# Editing a minibinder against a Lokiarchaeota C_GCAxxG_C_C family protein

The target is a C_GCAxxG_C_C family protein, or possibly one domain of it, from a Candidatus Lokiarchaeota archaeon.

Target sequence: MSRIEEAVSYFKGNCNCAQSVLSSYSTQYGLDRDKALKISTGFGGGMARFGRTCGAVTGAYIVIGLKYGMGINNNVEAKEKTYQVIREFSERFQKSYGSVLCKELLGCDINTPEGKVYFDQNELFEKKCLQYVKNSAEILELLL

Starting binder, 74 residues: SAAEVARLSRRIQRLFTQQVQSYDEADRVEAALAGTSSRRNSARYERRLAELAALIERLVRQAQRLMRQRKRAQ

Predicted complex (target, then binder):
Amino acid sequence: MSRIEEAVSYFKGNCNCAQSVLSSYSTQYGLDRDKALKISTGFGGGMARFGRTCGAVTGAYIVIGLKYGMGINNNVEAKEKTYQVIREFSERFQKSYGSVLCKELLGCDINTPEGKVYFDQNELFEKKCLQYVKNSAEILELLL
Amino acid sequence: SAAEVARLSRRIQRLFTQQVQSYDEADRVEAALAGTSSRRNSARYERRLAELAALIERLVRQAQRLMRQRKRAQ
Repeated sequence: MSRIEEAVSYFKGNCNCAQSVLSSYSTQYGLDRDKALKISTGFGGGMARFGRTCGAVTGAYIVIGLKYGMGINNNVEAKEKTYQVIREFSERFQKSYGSVLCKELLGCDINTPEGKVYFDQNELFEKKCLQYVKNSAEILELLL
Repeated sequence: SAAEVARLSRRIQRLFTQQVQSYDEADRVEAALAGTSSRRNSARYERRLAELAALIERLVRQAQRLMRQRKRAQ
């Protein structure tokens, strides 16, 4: 089963966007799925439903950091490489959808009763969020 | 009711736990498959991966059904 399929299955199976993306890729880089789920929990709904950066995007940023990031044995070049890959990821995602911000992508504020009703009535979970999770994983397959 | 929502939520969580455990096993089986030159072992590992894929699909479908039930019970 592909990592793209795994991310989609998590999103369908009780994960938020960030959990879905991070947990599908994390074990390749030494982060077990339970820790990945915990670390990424707060990034759902554009960072705890604030409508900021989409969880599918922030989850991918963490994956990129796991692969390229500056650790205790890396140098400053790893930090710059990580920024470069994150910029390229973000540019590709923005070309497809026009934004990385959850509120802009959805066209509603899911942290309000009205926004939640709009989200549910227009099936944005299935029609938009699932696509963002899938596309995030597809971009990662190009850049990792 | 609140009690029914709580019971459905616990069932959904147990299905999710099994889904994660199935992917953890799939990773181990894929590593074993990559490390073997035996045709018999390769066939056995591929069958197990197919079984895990089918199990994951069933777990997800059941979770989705329970999530719809939970939404109606709210």

The site combines helical target residues, including Arg3, Glu6, Ser9, Tyr10, Lys12, Thr27, Arg33 and Leu37, with loop residues such as Met1, Asn14 and Cys15. The binder's first helix makes most of the starting contacts, and its second reaches target Met1 and Lys12.

However plausible they look, all structures and binding effects here are computed, not measured. Each candidate is compared with the baseline, the best design so far, initially the starting binder. Edits always refer to binder residues.

## Asp27Gln/Val60Glu

This candidate is predicted to bind far worse, with no reliable pose. In the baseline, binder Asp27 forms salt bridges with target Arg3 and Arg33 and hydrogen-bonds to Thr27, while binder Val60 rests against target Lys12. Glutamine removes the charge and glutamate replaces a nonpolar contact, so either could be responsible.

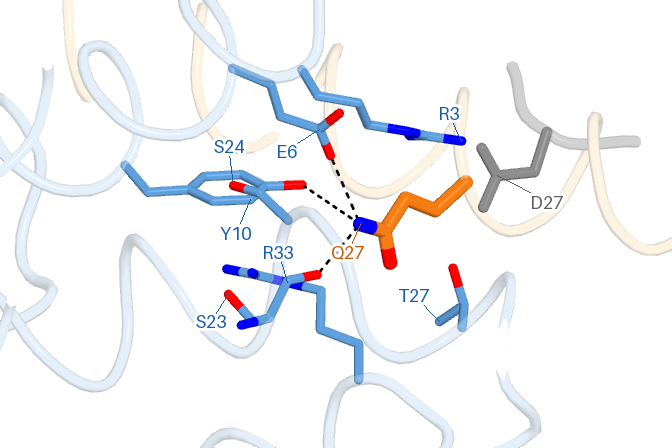
Asp27Gln near target Arg3, Thr27 and Arg33, with the old side chain gray, the new one orange and target residues blue. These views use one predicted model apiece and draw its polar contacts as dashes; a bond that most other predictions lack is treated as absent in the text.

## Glu30Asp/Val60Ile

The pair is predicted to bind worse. On the first helix, Asp30 gives up the faint contact Glu30 has with target Met1. On the second, Ile60 keeps target Lys12 and adds Ser9. The added contact brings no net benefit, and these small changes do not clearly explain the decline.

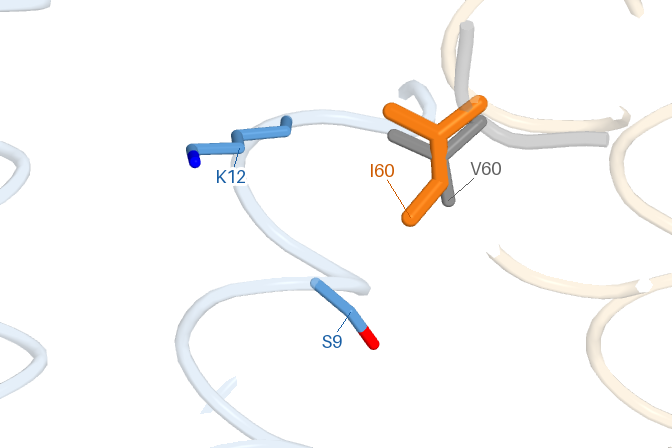
Val60Ile beside target Ser9 and Lys12.

## Asp27Trp/Glu30Asp

Predicted binding is about the same, so the baseline stays. Trp27 trades the aspartate's salt bridges for packing against target Met1, Ser2 and Arg3 and a hydrogen bond to Glu6. Asp30 again has no lasting contact. Binder Val20 and Ala26 gain packing, while Tyr23 now leans on target Ser9 without hydrogen-bonding to it. The broad ring may compensate for the lost charge pairing.

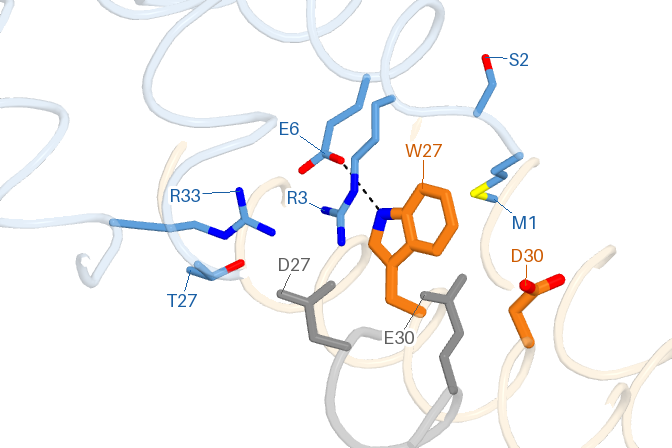
Asp27Trp/Glu30Asp with target Met1, Ser2, Arg3, Glu6 and Arg33.

## Tyr23Pro/Gln64Glu

The prediction is far worse binding, without a dependable pose. Binder Tyr23 covers target Met1, Glu6 and Tyr10 and hydrogen-bonds to Ser9, whereas Gln64 only grazes target Lys12. Proline is the likelier cause, since it removes the ring and tends to disrupt a helix.

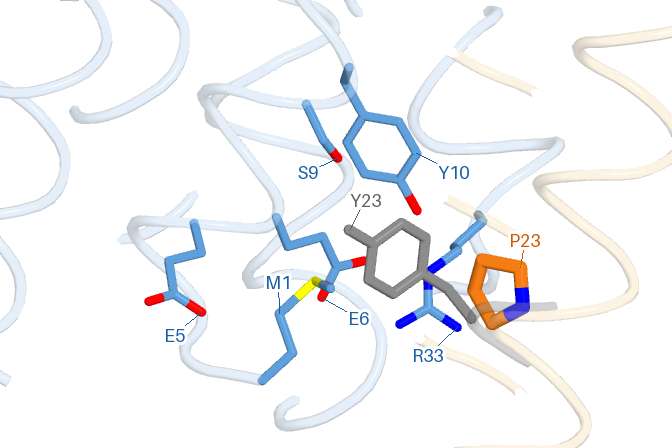
Tyr23Pro, overlaid on the baseline pose, near target Met1, Glu6, Ser9 and Tyr10.

## Asp27His/Glu30Leu

This candidate is also predicted to bind far worse, and its placement is uncertain. Histidine lacks the negative charge that pairs with target Arg3 and Arg33, and may be too small to compensate as tryptophan seems to. Leu30 replaces only a marginal contact with target Met1, but could contribute too.

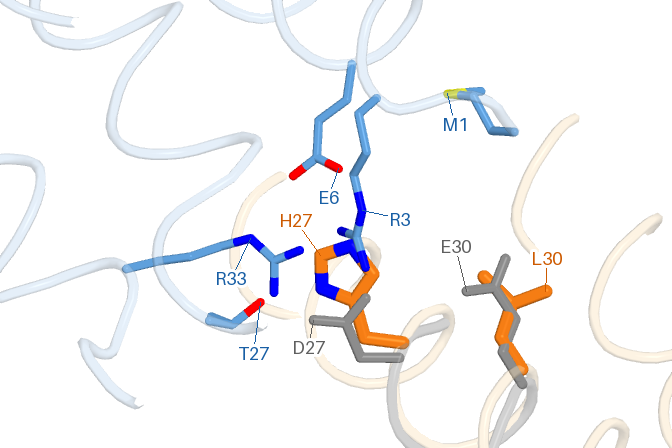
Asp27His/Glu30Leu, overlaid on the baseline pose, with target Met1, Arg3 and Arg33.

## Phe16His/Tyr23Phe

Together these edits are predicted to bind better, and both enter the baseline. Binder Phe23 loses the hydrogen bond to target Ser9 but packs against it, along with Met1, Glu6, Tyr10 and Arg33. Binder His16 keeps target Asn14 and Leu37 while giving up Tyr10 and Cys15. The ring at position 23 apparently matters more than its hydroxyl, although neither edit can take the credit alone.

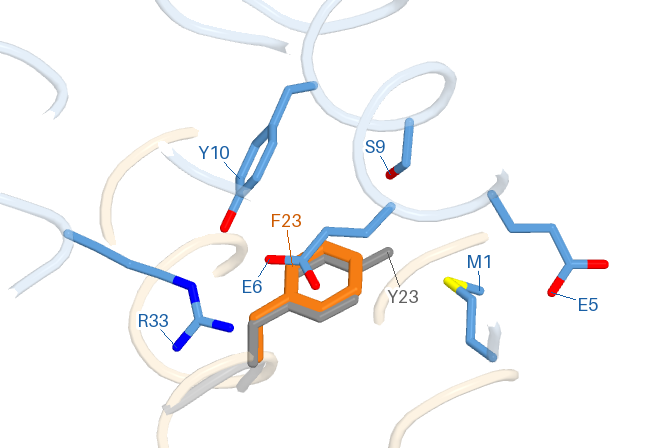
Tyr23Phe among target Met1, Glu6, Ser9, Tyr10 and Arg33.

## Gln19His/Ala63Met

Binding is again predicted to be better, and both edits carry forward. Binder Gln19 hydrogen-bonds to the side chain and backbone of target Ser9 and lies against Tyr10. His19 retains one bond to Ser9 and packs against both residues. On the second helix, Met63 reaches target Gly13, where alanine has no steady contact, and binder Val20 also gains target Leu37. A polar ring and a longer nonpolar side chain plausibly fill the interface more fully.

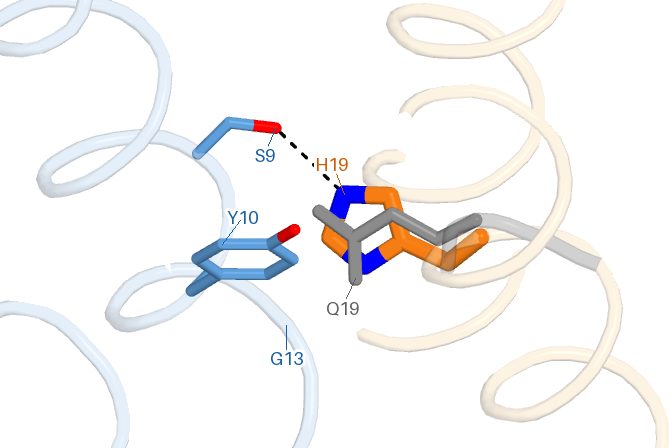
Gln19His beside target Ser9, Tyr10 and Gly13.

## Phe23Arg/Asp24Val

This pair is predicted to bind far worse and yields no trustworthy pose. It removes both the ring lying over target Met1, Glu6, Ser9 and Tyr10 and binder Asp24's salt bridge to target Arg33. Adding a positive charge near that arginine while removing a negative one is probably unfavorable.

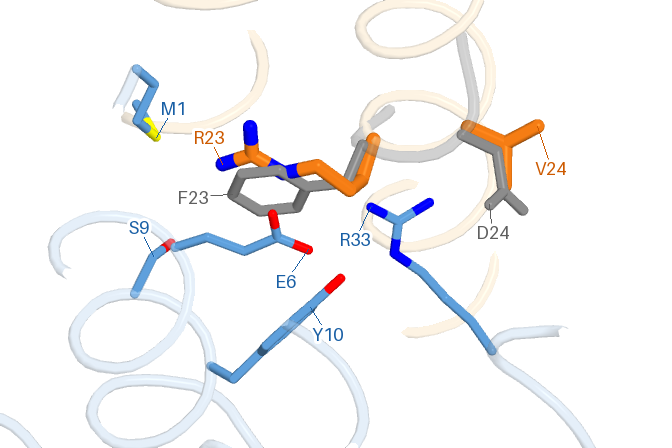
Phe23Arg/Asp24Val, overlaid on the baseline pose, near target Glu6, Tyr10 and Arg33.

## His19Asn/Glu30Leu

Far worse binding is predicted, with no convincing pose. Asparagine can hydrogen-bond, but offers less surface than histidine to target Ser9 and Tyr10. Glu30Leu has now appeared in two large predicted losses, so it remains a suspect despite the glutamate's minimal contact.

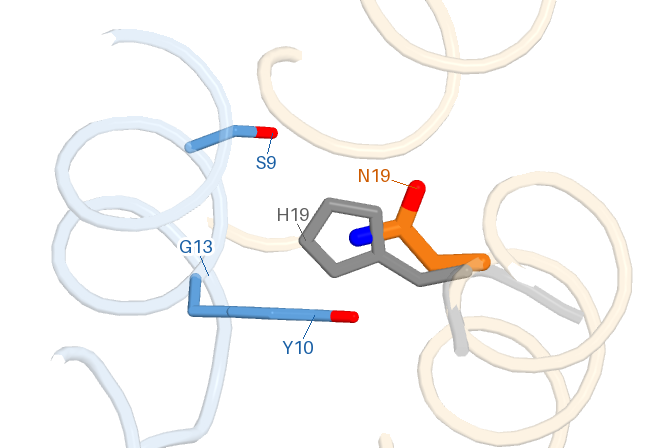
His19Asn, overlaid on the baseline pose, near target Ser9 and Tyr10.

## Phe23Leu/Ile56Thr

The candidate is predicted to bind far worse, and no pose is well supported. Leucine is nonpolar but lacks the flat face that binder Phe23 presents to target Tyr10 and its neighbors. Binder Ile56, on the second helix, only brushes target Met1 and Ser9, though threonine there might also weaken the binder's own packing.

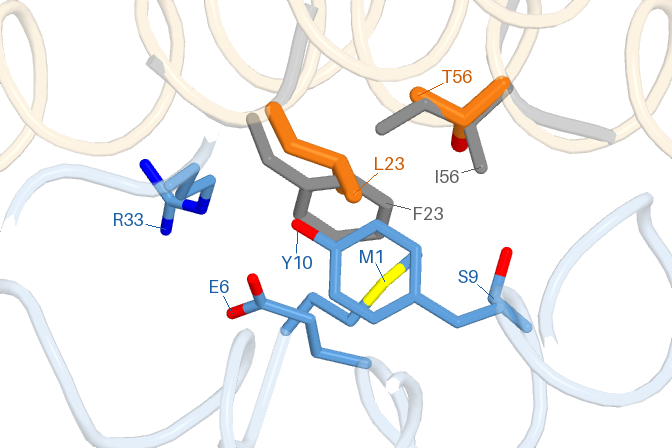
Phe23Leu/Ile56Thr, overlaid on the baseline pose, with target Met1, Ser9 and Tyr10.

## Ile12Ser/His16Leu

These edits are predicted to bind worse. Binder Ile12 and His16 both sit against target Asn14. Ser12 hardly reaches it, Leu16 only skims Asn14, Cys15 and Leu37, and binder Val20 loses target Leu37. Looser packing on this loop is a reasonable explanation.

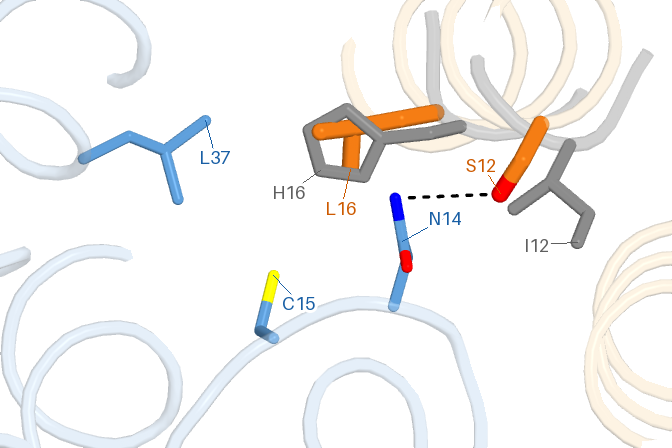
Ile12Ser/His16Leu near target Asn14, Cys15 and Leu37.

## His16Phe/Thr17Ile

Predicted binding is essentially unchanged, and the baseline keeps His16. Binder Phe16 adds target Cys15 and Leu37 to the Asn14 contact, while Val20 loses Leu37. Neither residue at position 17 holds a contact. Either ring seems acceptable at 16, which hints that Tyr23Phe supplied the earlier gain, although the background differs.

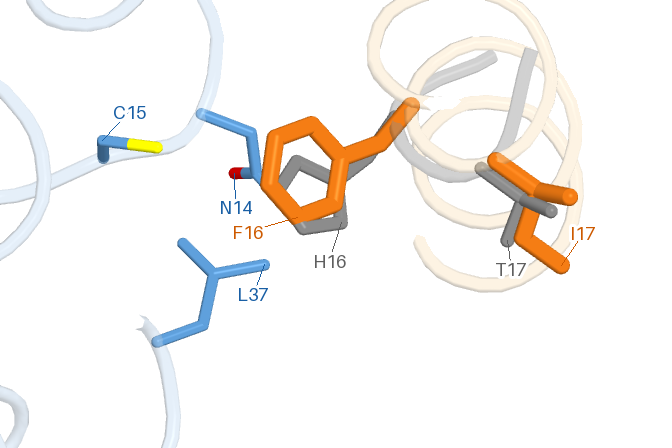
His16Phe/Thr17Ile near target Asn14, Cys15 and Leu37.

## His19Leu/Gln64Asp

The prediction is far worse binding, with no reliable placement. Leucine cannot make binder His19's hydrogen bond to target Ser9. Read alongside Asn19, this suggests that the position needs both reach and polarity, though the accompanying change near target Lys12 clouds the inference.

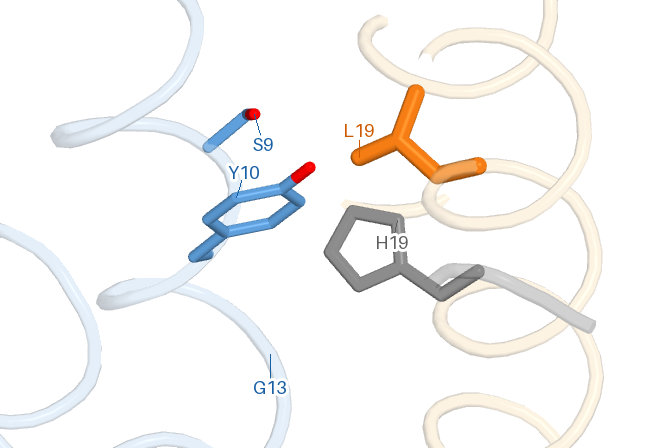
His19Leu beside target Ser9, Tyr10 and Gly13.

## Val60Asn/Gln64Lys

This second-helix pair is predicted to bind far worse, leaving the pose unresolved. Asn60 replaces the nonpolar surface that meets target Lys12, and Lys64 puts a like charge near that lysine. Either could be costly.

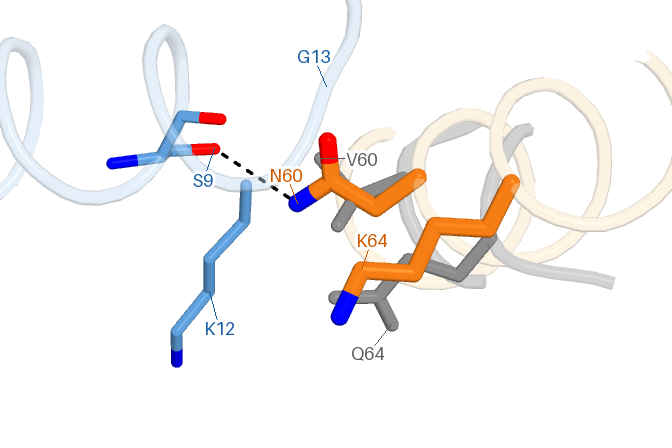
Val60Asn/Gln64Lys with target Ser9, Lys12 and Gly13.

## Asp27Tyr/Ala53Met

The candidate is predicted to bind worse. Binder Tyr27 packs against target Met1, Arg3 and Glu6 and hydrogen-bonds to the latter two. Binder Met53 firms up alanine's faint contact with target Met1, which Ala26 and Glu30 now also press against. These gains apparently fail to repay the loss of Asp27's salt bridges and Thr27 hydrogen bond, and of Val20's contact with target Leu37.

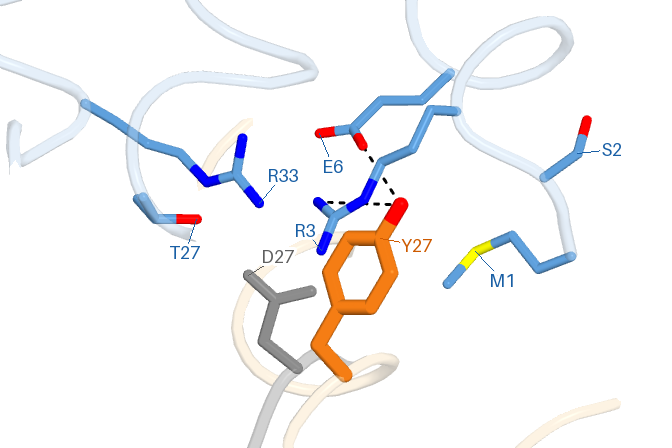
Asp27Tyr near target Met1, Arg3, Glu6 and Arg33.

## Phe23Tyr/Asp27Glu

Although both edits are conservative, the pair is predicted to bind far worse, with no credible pose. Tyrosine fits position 23 in the starting binder, which casts suspicion on Glu27. It keeps the charge, but its extra length may misalign it with target Arg3, Thr27 and Arg33. Tyrosine could also fit less well beside the binder's new His19.

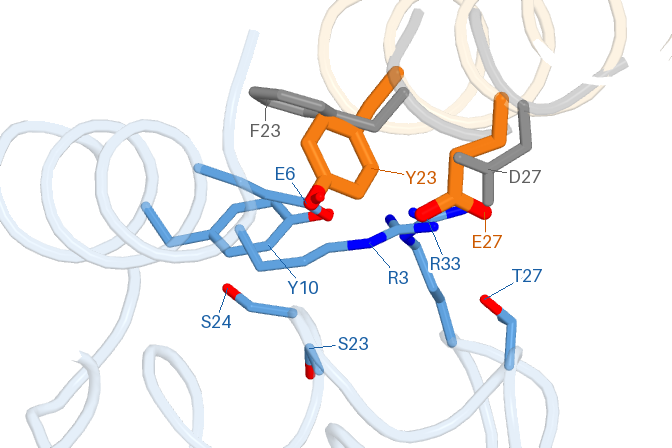
Phe23Tyr/Asp27Glu, overlaid on the baseline pose, with target Arg3, Tyr10, Thr27 and Arg33.

## His19Ile/Phe23Lys

Predicted binding is far worse, and the binder adopts a different pose. Both rings that cover target Ser9 and Tyr10 are gone. Lys23 instead hydrogen-bonds to target Ser96, which Ile19 just grazes. Losing both rings probably leaves too little to hold the binder at its original site.

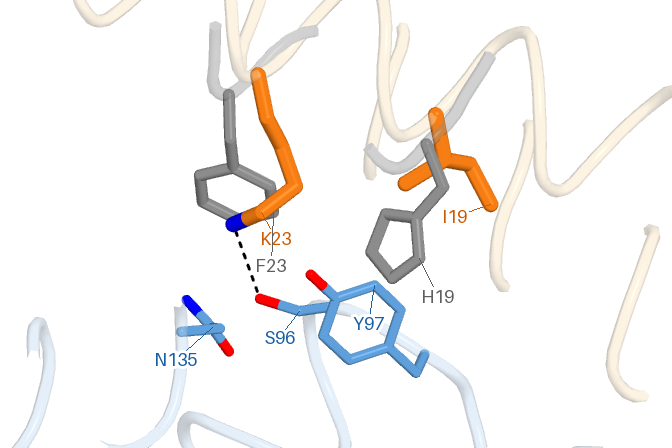
His19Ile/Phe23Lys near target Ser96, Tyr97 and Asn135, with the baseline binder overlaid on the candidate's pose.

## The resulting design

The best design carries Phe16His/Gln19His/Tyr23Phe/Ala63Met. It is predicted to bind far better than the starting binder, with a confidently modelled interface that also includes a salt bridge from binder Lys71 to target Asp120.

Final sequence: SAAEVARLSRRIQRLHTQHVQSFDEADRVEAALAGTSSRRNSARYERRLAELAALIERLVRQMQRLMRQRKRAQ

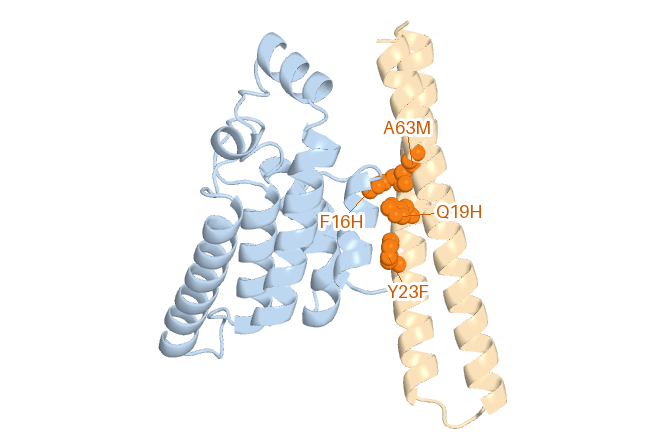
The whole final complex, with the target pale blue, the binder pale orange and side chains that differ from the start as orange spheres.

## What this target wants

Because the edits come in pairs, preferences at single positions are inferences. On the binder's first helix, the predictions favor phenylalanine at 23, covering target Met1, Glu6, Ser9 and Tyr10, and histidine at 19, which both packs and hydrogen-bonds at Ser9. Target Asn14 is well served by binder Ile12 and either histidine or phenylalanine at 16, while binder Val20 meets target Arg33 and Leu37.

The predictions also favor aspartates at binder positions 24 and 27, facing target Arg33 and, for 27, Arg3. Tryptophan at 27 is the only replacement seen in a candidate that holds level. On the second helix, they favor valine at 60 against target Lys12 and methionine at 63 against Gly13.

The changes to avoid, by these predictions, are removing the ring at 23, putting a short or purely aliphatic side chain at 19, and making 60 polar. Even lightly engaged positions such as 30 and 64 cannot be assumed free to vary, and extra contacts alone do not ensure better predicted binding.